Biochemist: A tryptophan flanked by two acidic residues marks this site on a cupin domain-containing protein. The binder is a nanobody, numbered sequentially along its chain.

Target: MGKTGPDDDRGGDFSPVTAPQRAGERSVFACVSEVRPYRLMQGIVARAVHGEHVTVSVVDLEANLSMPEHRHLNEQVGVVLRGELTFTIGGETRRRRAGDMWVIPPGVPHHVVVGAEGCTVVESFAPPRTDWEDLERLEPGAGAWPG

Starting binder: QVQLVESGGGLVQAGGSLRLSCAASGRISRSAAMGWFRQAPGKEREIVGAILGRADRTYYADSVRGRVTISRDYAQNTVYLQMNSLKPEDTAVYYCAAGRNQGIGVGDDDEWYAYWGQGTQVTVSS

Co-folded model of the target and the binder:
Amino acid sequence: MGKTGPDDDRGGDFSPVTAPQRAGERSVFACVSEVRPYRLMQGIVARAVHGEHVTVSVVDLEANLSMPEHRHLNEQVGVVLRGELTFTIGGETRRRRAGDMWVIPPGVPHHVVVGAEGCTVVESFAPPRTDWEDLERLEPGAGAWPG
Amino acid sequence: QVQLVESGGGLVQAGGSLRLSCAASGRISRSAAMGWFRQAPGKEREIVGAILGRADRTYYADSVRGRVTISRDYAQNTVYLQMNSLKPEDTAVYYCAAGRNQGIGVGDDDEWYAYWGQGTQVTVSS
Repeated sequence: MGKTGPDDDRGGDFSPVTAPQRAGERSVFACVSEVRPYRLMQGIVARAVHGEHVTVSVVDLEANLSMPEHRHLNEQVGVVLRGELTFTIGGETRRRRAGDMWVIPPGVPHHVVVGAEGCTVVESFAPPRTDWEDLERLEPGAGAWPG
Repeated sequence: QVQLVESGGGLVQAGGSLRLSCAASGRISRSAAMGWFRQAPGKEREIVGAILGRADRTYYADSVRGRVTISRDYAQNTVYLQMNSLKPEDTAVYYCAAGRNQGIGVGDDDEWYAYWGQGTQVTVSS
């Protein structure tokens, strides 16, 4: 069973990025400007929250970025919030603009070319991106969206 | 400065096994994708397999599936390639590579990898 690990290694323990948790209470709210971002690679910054079963991320991609083909075991679904990109998923290529969506089934190869004005997307992953747990975090701040 | 050093190559008879090691020094993210590639004489360099972040997320090329295992010693910042049931066509220079990404995915294309070792020769005799 290829996987990122059982959910109880990472899932079920959701913490907000803006404040320490108080005893006996958990916050389920966050906002893009307050989370500490991840730099996933040059030109890609993700601001994410992790639930028990999913990760949701708002991702800023720099203009004209061309990502080589890659894959991951997490299923990914997403939507463009700002700008555009050209997505190749499993060999099918489509341009995606604000409001356009996609599904990347687990393990399916994909690559993307980002438009000239950059792009902001929401992406969700299931199971959660527990591989992000040990990444260094950047300081909080406004992303390109909501602007 | 990031440096990758492969070791463990050599001459082995068909059907044999070898374990290659890749020691990383300098600042490499523990979640960075790490890959093993090989280049046979007269051929393009090709992926053998890769590991994304933690040791349980691995990918292997079809040509070696079932015969190789990639593992990672996170504390020692070392990646291993265990090769079993070796064939003469596995003869190549084997390279370790470290990715440009942390937490995106595993890629077959060598342009996904920013740092490369010098390579270690593996020769499989009949």

Structural biologist: All structures and outcomes here are computed, and none is measured. That tryptophan is the target's W132. The binder's CDR3 runs past it and along the target's P68–R71 loop, while CDR1 and CDR2 sit near the target's D131–L135. Each variant is compared with the template, the best design so far.

Biochemist: Take D56N, V106L and D108E. In CDR2, D56 has no steady partner. In CDR3, V106 pairs backbones with the target's R71, and D108 forms a salt bridge to that arginine. How does the variant fare?

Structural biologist: Far worse, by prediction. No reliable pose emerges, and the three edits cannot be separated.

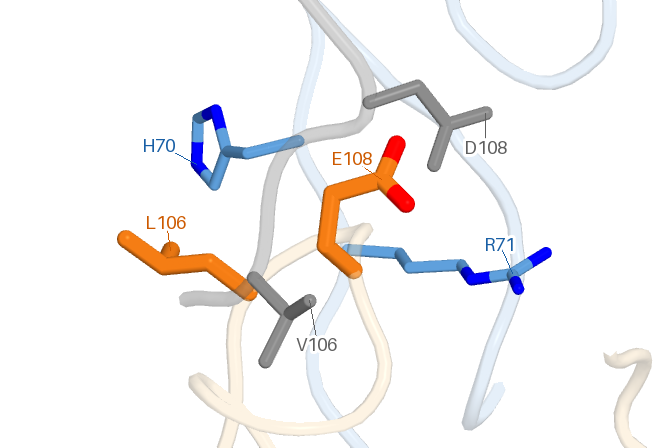
V106L and D108E by the target's H70 and R71, with old side chains gray, new ones orange and target residues blue. The close-ups each come from a single predicted structure, whose polar contacts are dashed; the discussion ignores those that don't recur across predictions.

Biochemist: In CDR3, I104 packs against the target's L40, M41, M67 and H70. W112 covers the target's M67, P68 and H70 and hydrogen-bonds to that loop's backbone. Would I104L with W112F disrupt binding?

Structural biologist: No, predicted binding improves greatly, and this becomes the template. The pose shifts: L104 trades the target's L40 for P68, and F112 keeps only P68. The binder's R30 and G103 gain backbone hydrogen bonds to the target's D134 and L40, respectively, while its Q102 loses contacts. The pair may seat the loop better, though neither edit earns the credit alone.

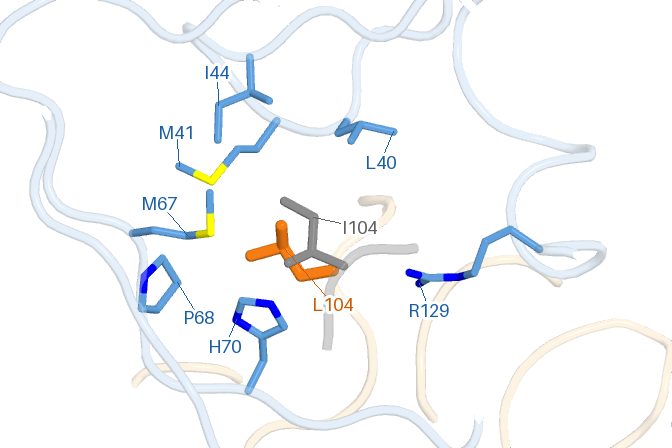
I104L among the target's L40, M41, M67, P68 and H70.

Biochemist: L104 now lies on the target's M41, M67, P68 and H70, and V106 still pairs with the target's R71. Is the effect of L104I with V106Y positive, negative or null?

Structural biologist: Strongly negative in the model, with no dependable placement. Tyrosine may be too bulky beside that backbone pairing, but it is not tested alone.

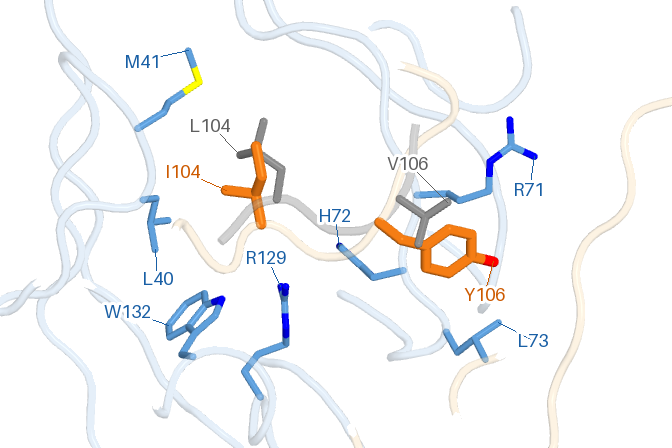
L104I and V106Y near the target's M41, R71 and R129.

Biochemist: In CDR1, S31 hydrogen-bonds to the target's D131 and D134 backbones. In CDR2, R57 touches the target's L73, P128 and T130, and F112 rests on the target's P68. Tell me plainly whether S31K, R57L and F112H help or harm.

Structural biologist: They harm predicted binding badly, leaving no trustworthy pose. Losing serine's hydroxyl and putting a more polar ring against proline are both plausible causes.

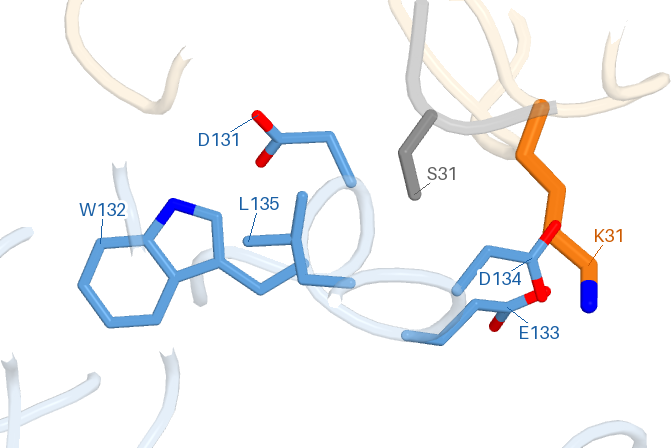
S31K, overlaid on the template's pose, by the target's D131, D134 and L135.

Biochemist: Characterise R57D with L104I, which alters that same CDR2 arginine and the leucine on the target's methionines.

Structural biologist: Neutral: predicted binding is about the same, so the template stays. In a shifted pose, D57 packs on the target's L73 and bonds to its backbone, contacts the binder's Y59 gives up. I104 misses the target's M41 but keeps the rest of the patch. Position 57 apparently need not be positive.

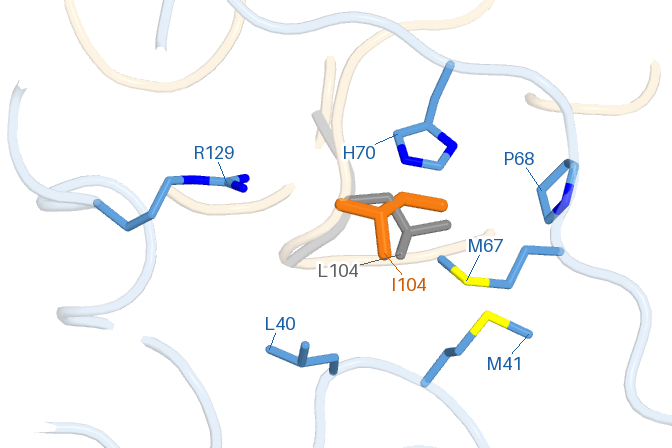
L104I beside the target's M41, M67, P68 and H70.

Biochemist: G105 in CDR3 only grazes the target's R71 and R129. How does G105H fare?

Structural biologist: Far worse in the prediction, with no convincing pose. Few contacts need not mean spare room: the loop probably needs glycine's small size or backbone freedom here.

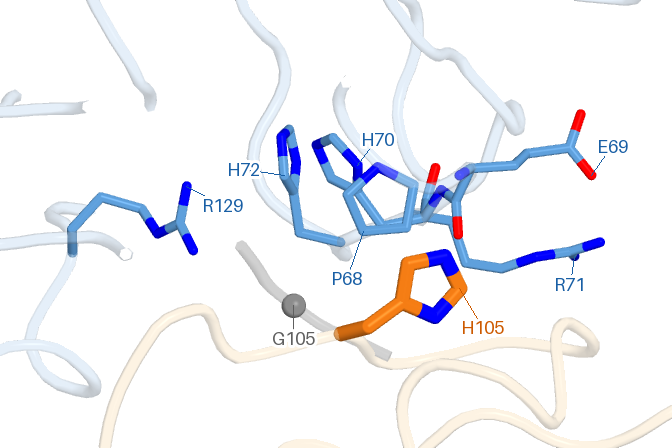
G105H, overlaid on the template's pose, near the target's H70, R71 and R129.

Biochemist: Would S31Q with L104Y disrupt binding? They replace the serine bonded to the target's backbone and the leucine on its hydrophobic patch.

Structural biologist: Yes, severely, by prediction, and the binder finds no clear position. Both side chains grow, so crowding at either place could explain it.

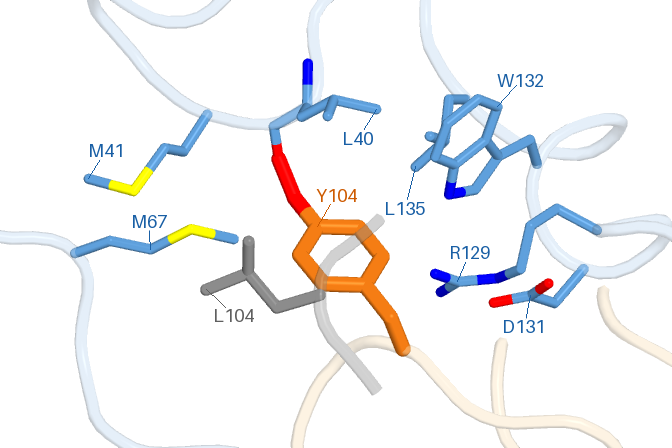
L104Y near the target's L40, M41, M67 and W132.

Biochemist: D56 has no lasting contact with the target. Is D56H positive, negative or null?

Structural biologist: Null, as modelled, and it is not kept. H56 finds no partner either, and the binder's Y59 loses its packing on the target's R71 at no evident cost.

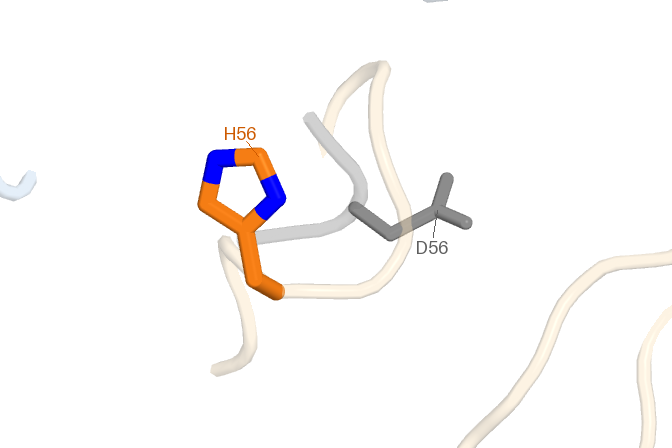
D56H, with the old binder overlaid on the new pose and no target residue close enough to draw.

Biochemist: G107 in CDR3 brushes the target's E69 and H70. Does G107S help or harm?

Structural biologist: It helps predicted binding and joins the template. S107 hydrogen-bonds to the target's E69 backbone. The binder's V106 gains packing on the target's R71, and its S31 and N101 gain contacts with the target's D134. A small polar side chain likely anchors the loop without crowding it.

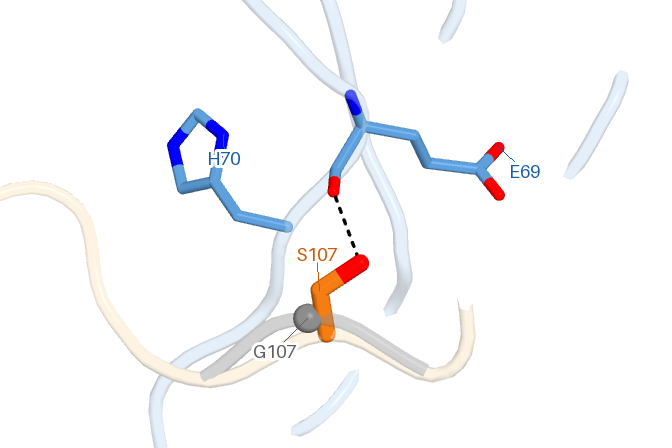
G107S beside the target's E69 and H70.

Biochemist: In CDR2, L52 packs on the target's D131 and D56 is free, while G105 skims the target's H70, R71 and R129. Characterise L52H, D56I and G105S together.

Structural biologist: Very unfavourable in the model, with no credible pose. I suspect G105S, since histidine there also fares badly, but the other edits may contribute.

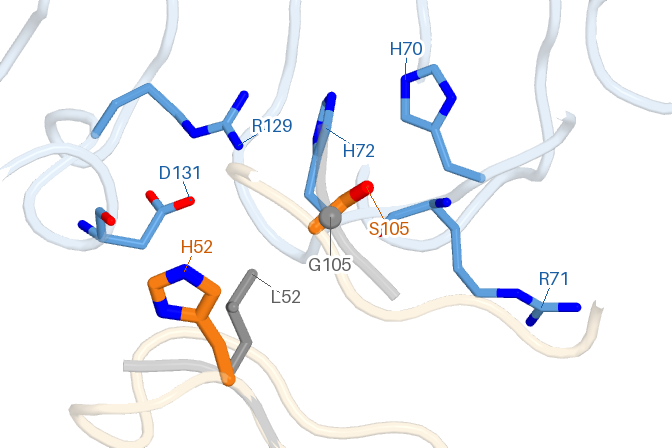
G105S and L52H, overlaid on the template's pose, near the target's R71, R129 and D131.

Biochemist: L104 occupies its hydrophobic patch, and D108 pairs with the target's R71. How does L104F with D108F fare?

Structural biologist: Worse, by prediction. F104 touches the same patch but loses a backbone hydrogen bond to the target's R129. F108 packs on the target's R71, and the binder's V106 no longer does. Ring packing may be a poor substitute for the salt bridge, though either edit could be responsible.

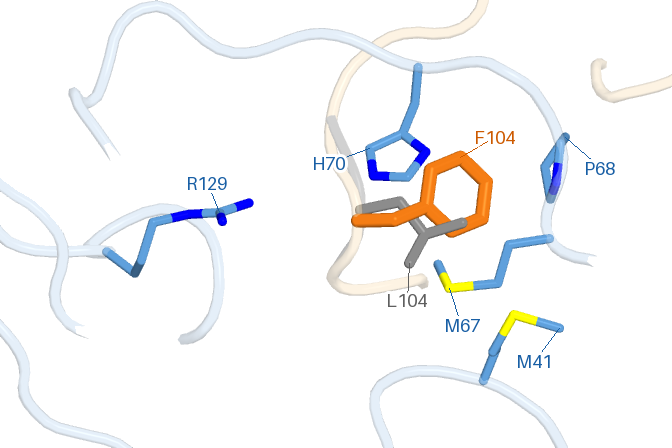
L104F against the target's M41, M67, P68 and H70.

Biochemist: L52 touches the target's D131. R57 contacts the target's L73, P128 and T130 and bridges to D131, but lies near the target's positive R129. G99 in CDR3 has no steady partner. Would L52I, R57T and G99A disrupt binding?

Structural biologist: No, predicted binding improves, and all three enter the template. I52 keeps its contact, T57 retains only packing on the target's L73, and A99 remains without a partner. The binder's F112 adds the target's H70. Relief of charge repulsion or a stiffer CDR3 might outweigh the lost bonds, but no edit is isolated.

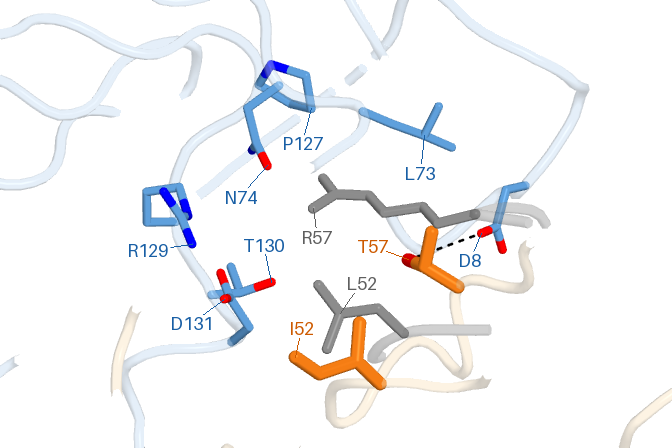
R57T and L52I near the target's L73, R129, T130 and D131.

Biochemist: In CDR2, R54 forms a salt bridge with the target's E133. Y59 packs on the target's H72 and L73 and bonds to the latter's backbone. Is R54H with Y59A positive, negative or null?

Structural biologist: Strongly negative, as computed. H54 has no steady partner, and A59 only skirts the target's R71. The pose shifts, and CDR1 loses contacts with the target's D134. New contacts from the binder's D56 and Q102 apparently cannot replace a charge pair and an aromatic support.

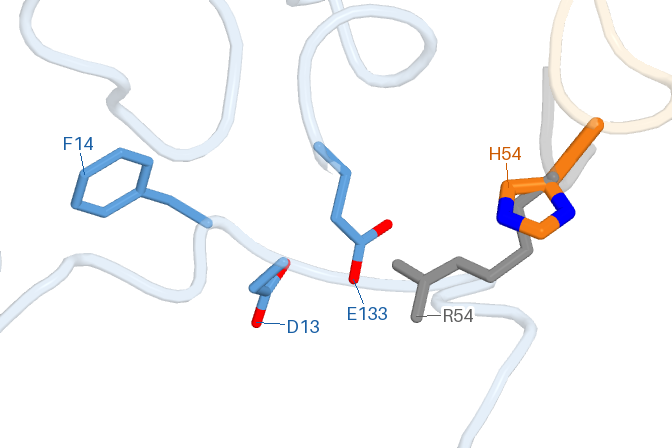
R54H near the target's D13, F14 and E133.

Biochemist: L104 still covers the target's M41, M67, P68 and H70. Does L104S help or harm?

Structural biologist: It harms predicted binding greatly. Of those four, S104 reaches only H70, and the binder's F112 comes off the target's P68. Serine is presumably too short and polar to cover the patch or support the neighbouring ring.

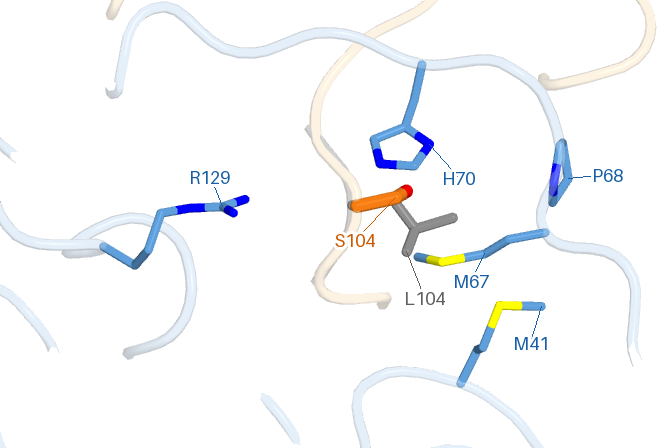
L104S facing the target's M41, M67, P68 and H70.

Biochemist: Characterise R54S, Y59F and V106R. The old residues hold the target's E133, its H72 and L73, and its R71, respectively.

Structural biologist: Very unfavourable by prediction, and no pose is well defined. The variant removes a cation and a hydrogen-bonding hydroxyl, and puts arginine beside the target's arginine. Any of these could matter.

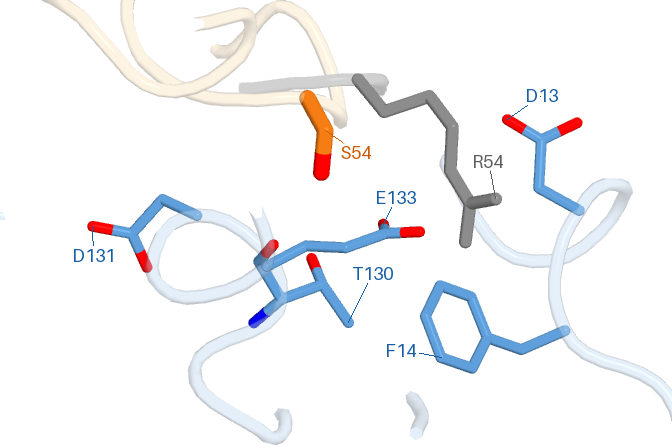
R54S, overlaid on the template's pose, near the target's D13, D131 and E133.

Biochemist: V106 both packs on the target's R71 and pairs with its backbone. How does V106L fare alone?

Structural biologist: Far worse in the model. L106 keeps both contacts and reaches the target's F14, but the pose shifts. The binder's R30 and S31 lose contacts with the target's D134, although R54 gains one, and Y59 leaves the target's H72. Valine's compact, beta-branched shape probably suits the backbone pairing, consistent with every larger replacement appearing in a much poorer variant.

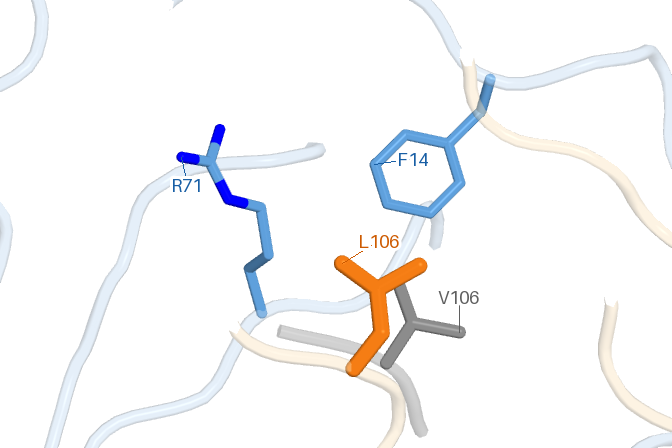
V106L, with the old binder overlaid on the new pose, by the target's F14 and R71.

Biochemist: A55 in CDR2 just brushes the target's D8. Would A55G disrupt binding?

Structural biologist: No, predicted binding looks undisturbed, and the template stays. G55 has no steady contact. The binder's D56 gains bonds to the target's T130 and D131, and R30 packs on the target's E133, while Y59 loses the target's H72 and L73. These changes may roughly cancel.

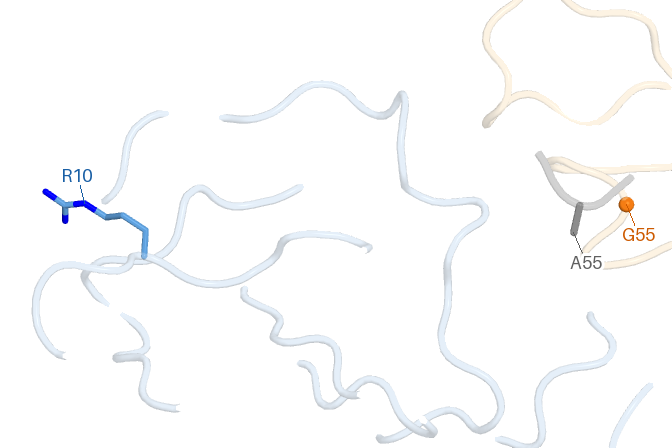
A55G near the target's R10.

Biochemist: Which design is best overall?

Structural biologist: The one carrying L52I, R57T, G99A, I104L, G107S and W112F. It is predicted to bind far better than the start, with a confidently modelled interface.

Its sequence: QVQLVESGGGLVQAGGSLRLSCAASGRISRSAAMGWFRQAPGKEREIVGAIIGRADTTYYADSVRGRVTISRDYAQNTVYLQMNSLKPEDTAVYYCAAARNQGLGVSDDDEFYAYWGQGTQVTVSS

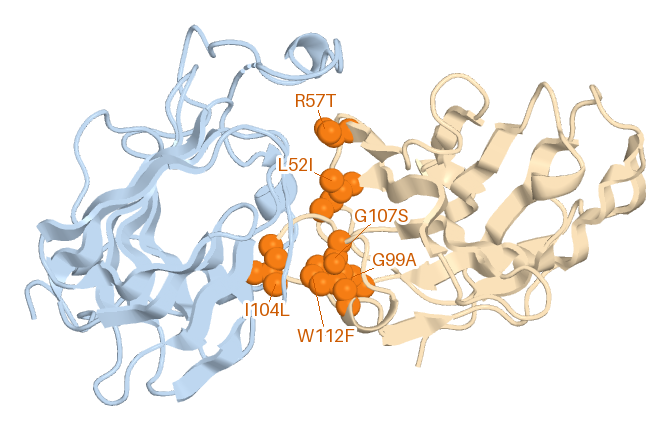
The final complex, with the target pale blue, the binder pale orange and side chains differing from the start as orange spheres.

Biochemist: What does this target want from a binder?

Structural biologist: The predictions favor a closely fitted CDR3. That means an aliphatic residue at 104, leucine in the best design, on the target's M41, M67, P68 and H70, with F112 alongside. They favor glycine at 105, valine at 106 against the target's R71, and serine at 107 for the target's E69 backbone. The best design also keeps G103 bonded to the target's L40, R129 and W132, and D108 bridging to R71.

Outside CDR3, the evidence comes from combined edits and supports S31 for the target's D131 and D134, R54 for its E133, and Y59 for its H72 and L73. Binder positions 55 to 57 look more tolerant. Avoid a side chain at 105, extra bulk at 106 and a small polar residue at 104, and be wary of rings at 104 or long side chains at 31.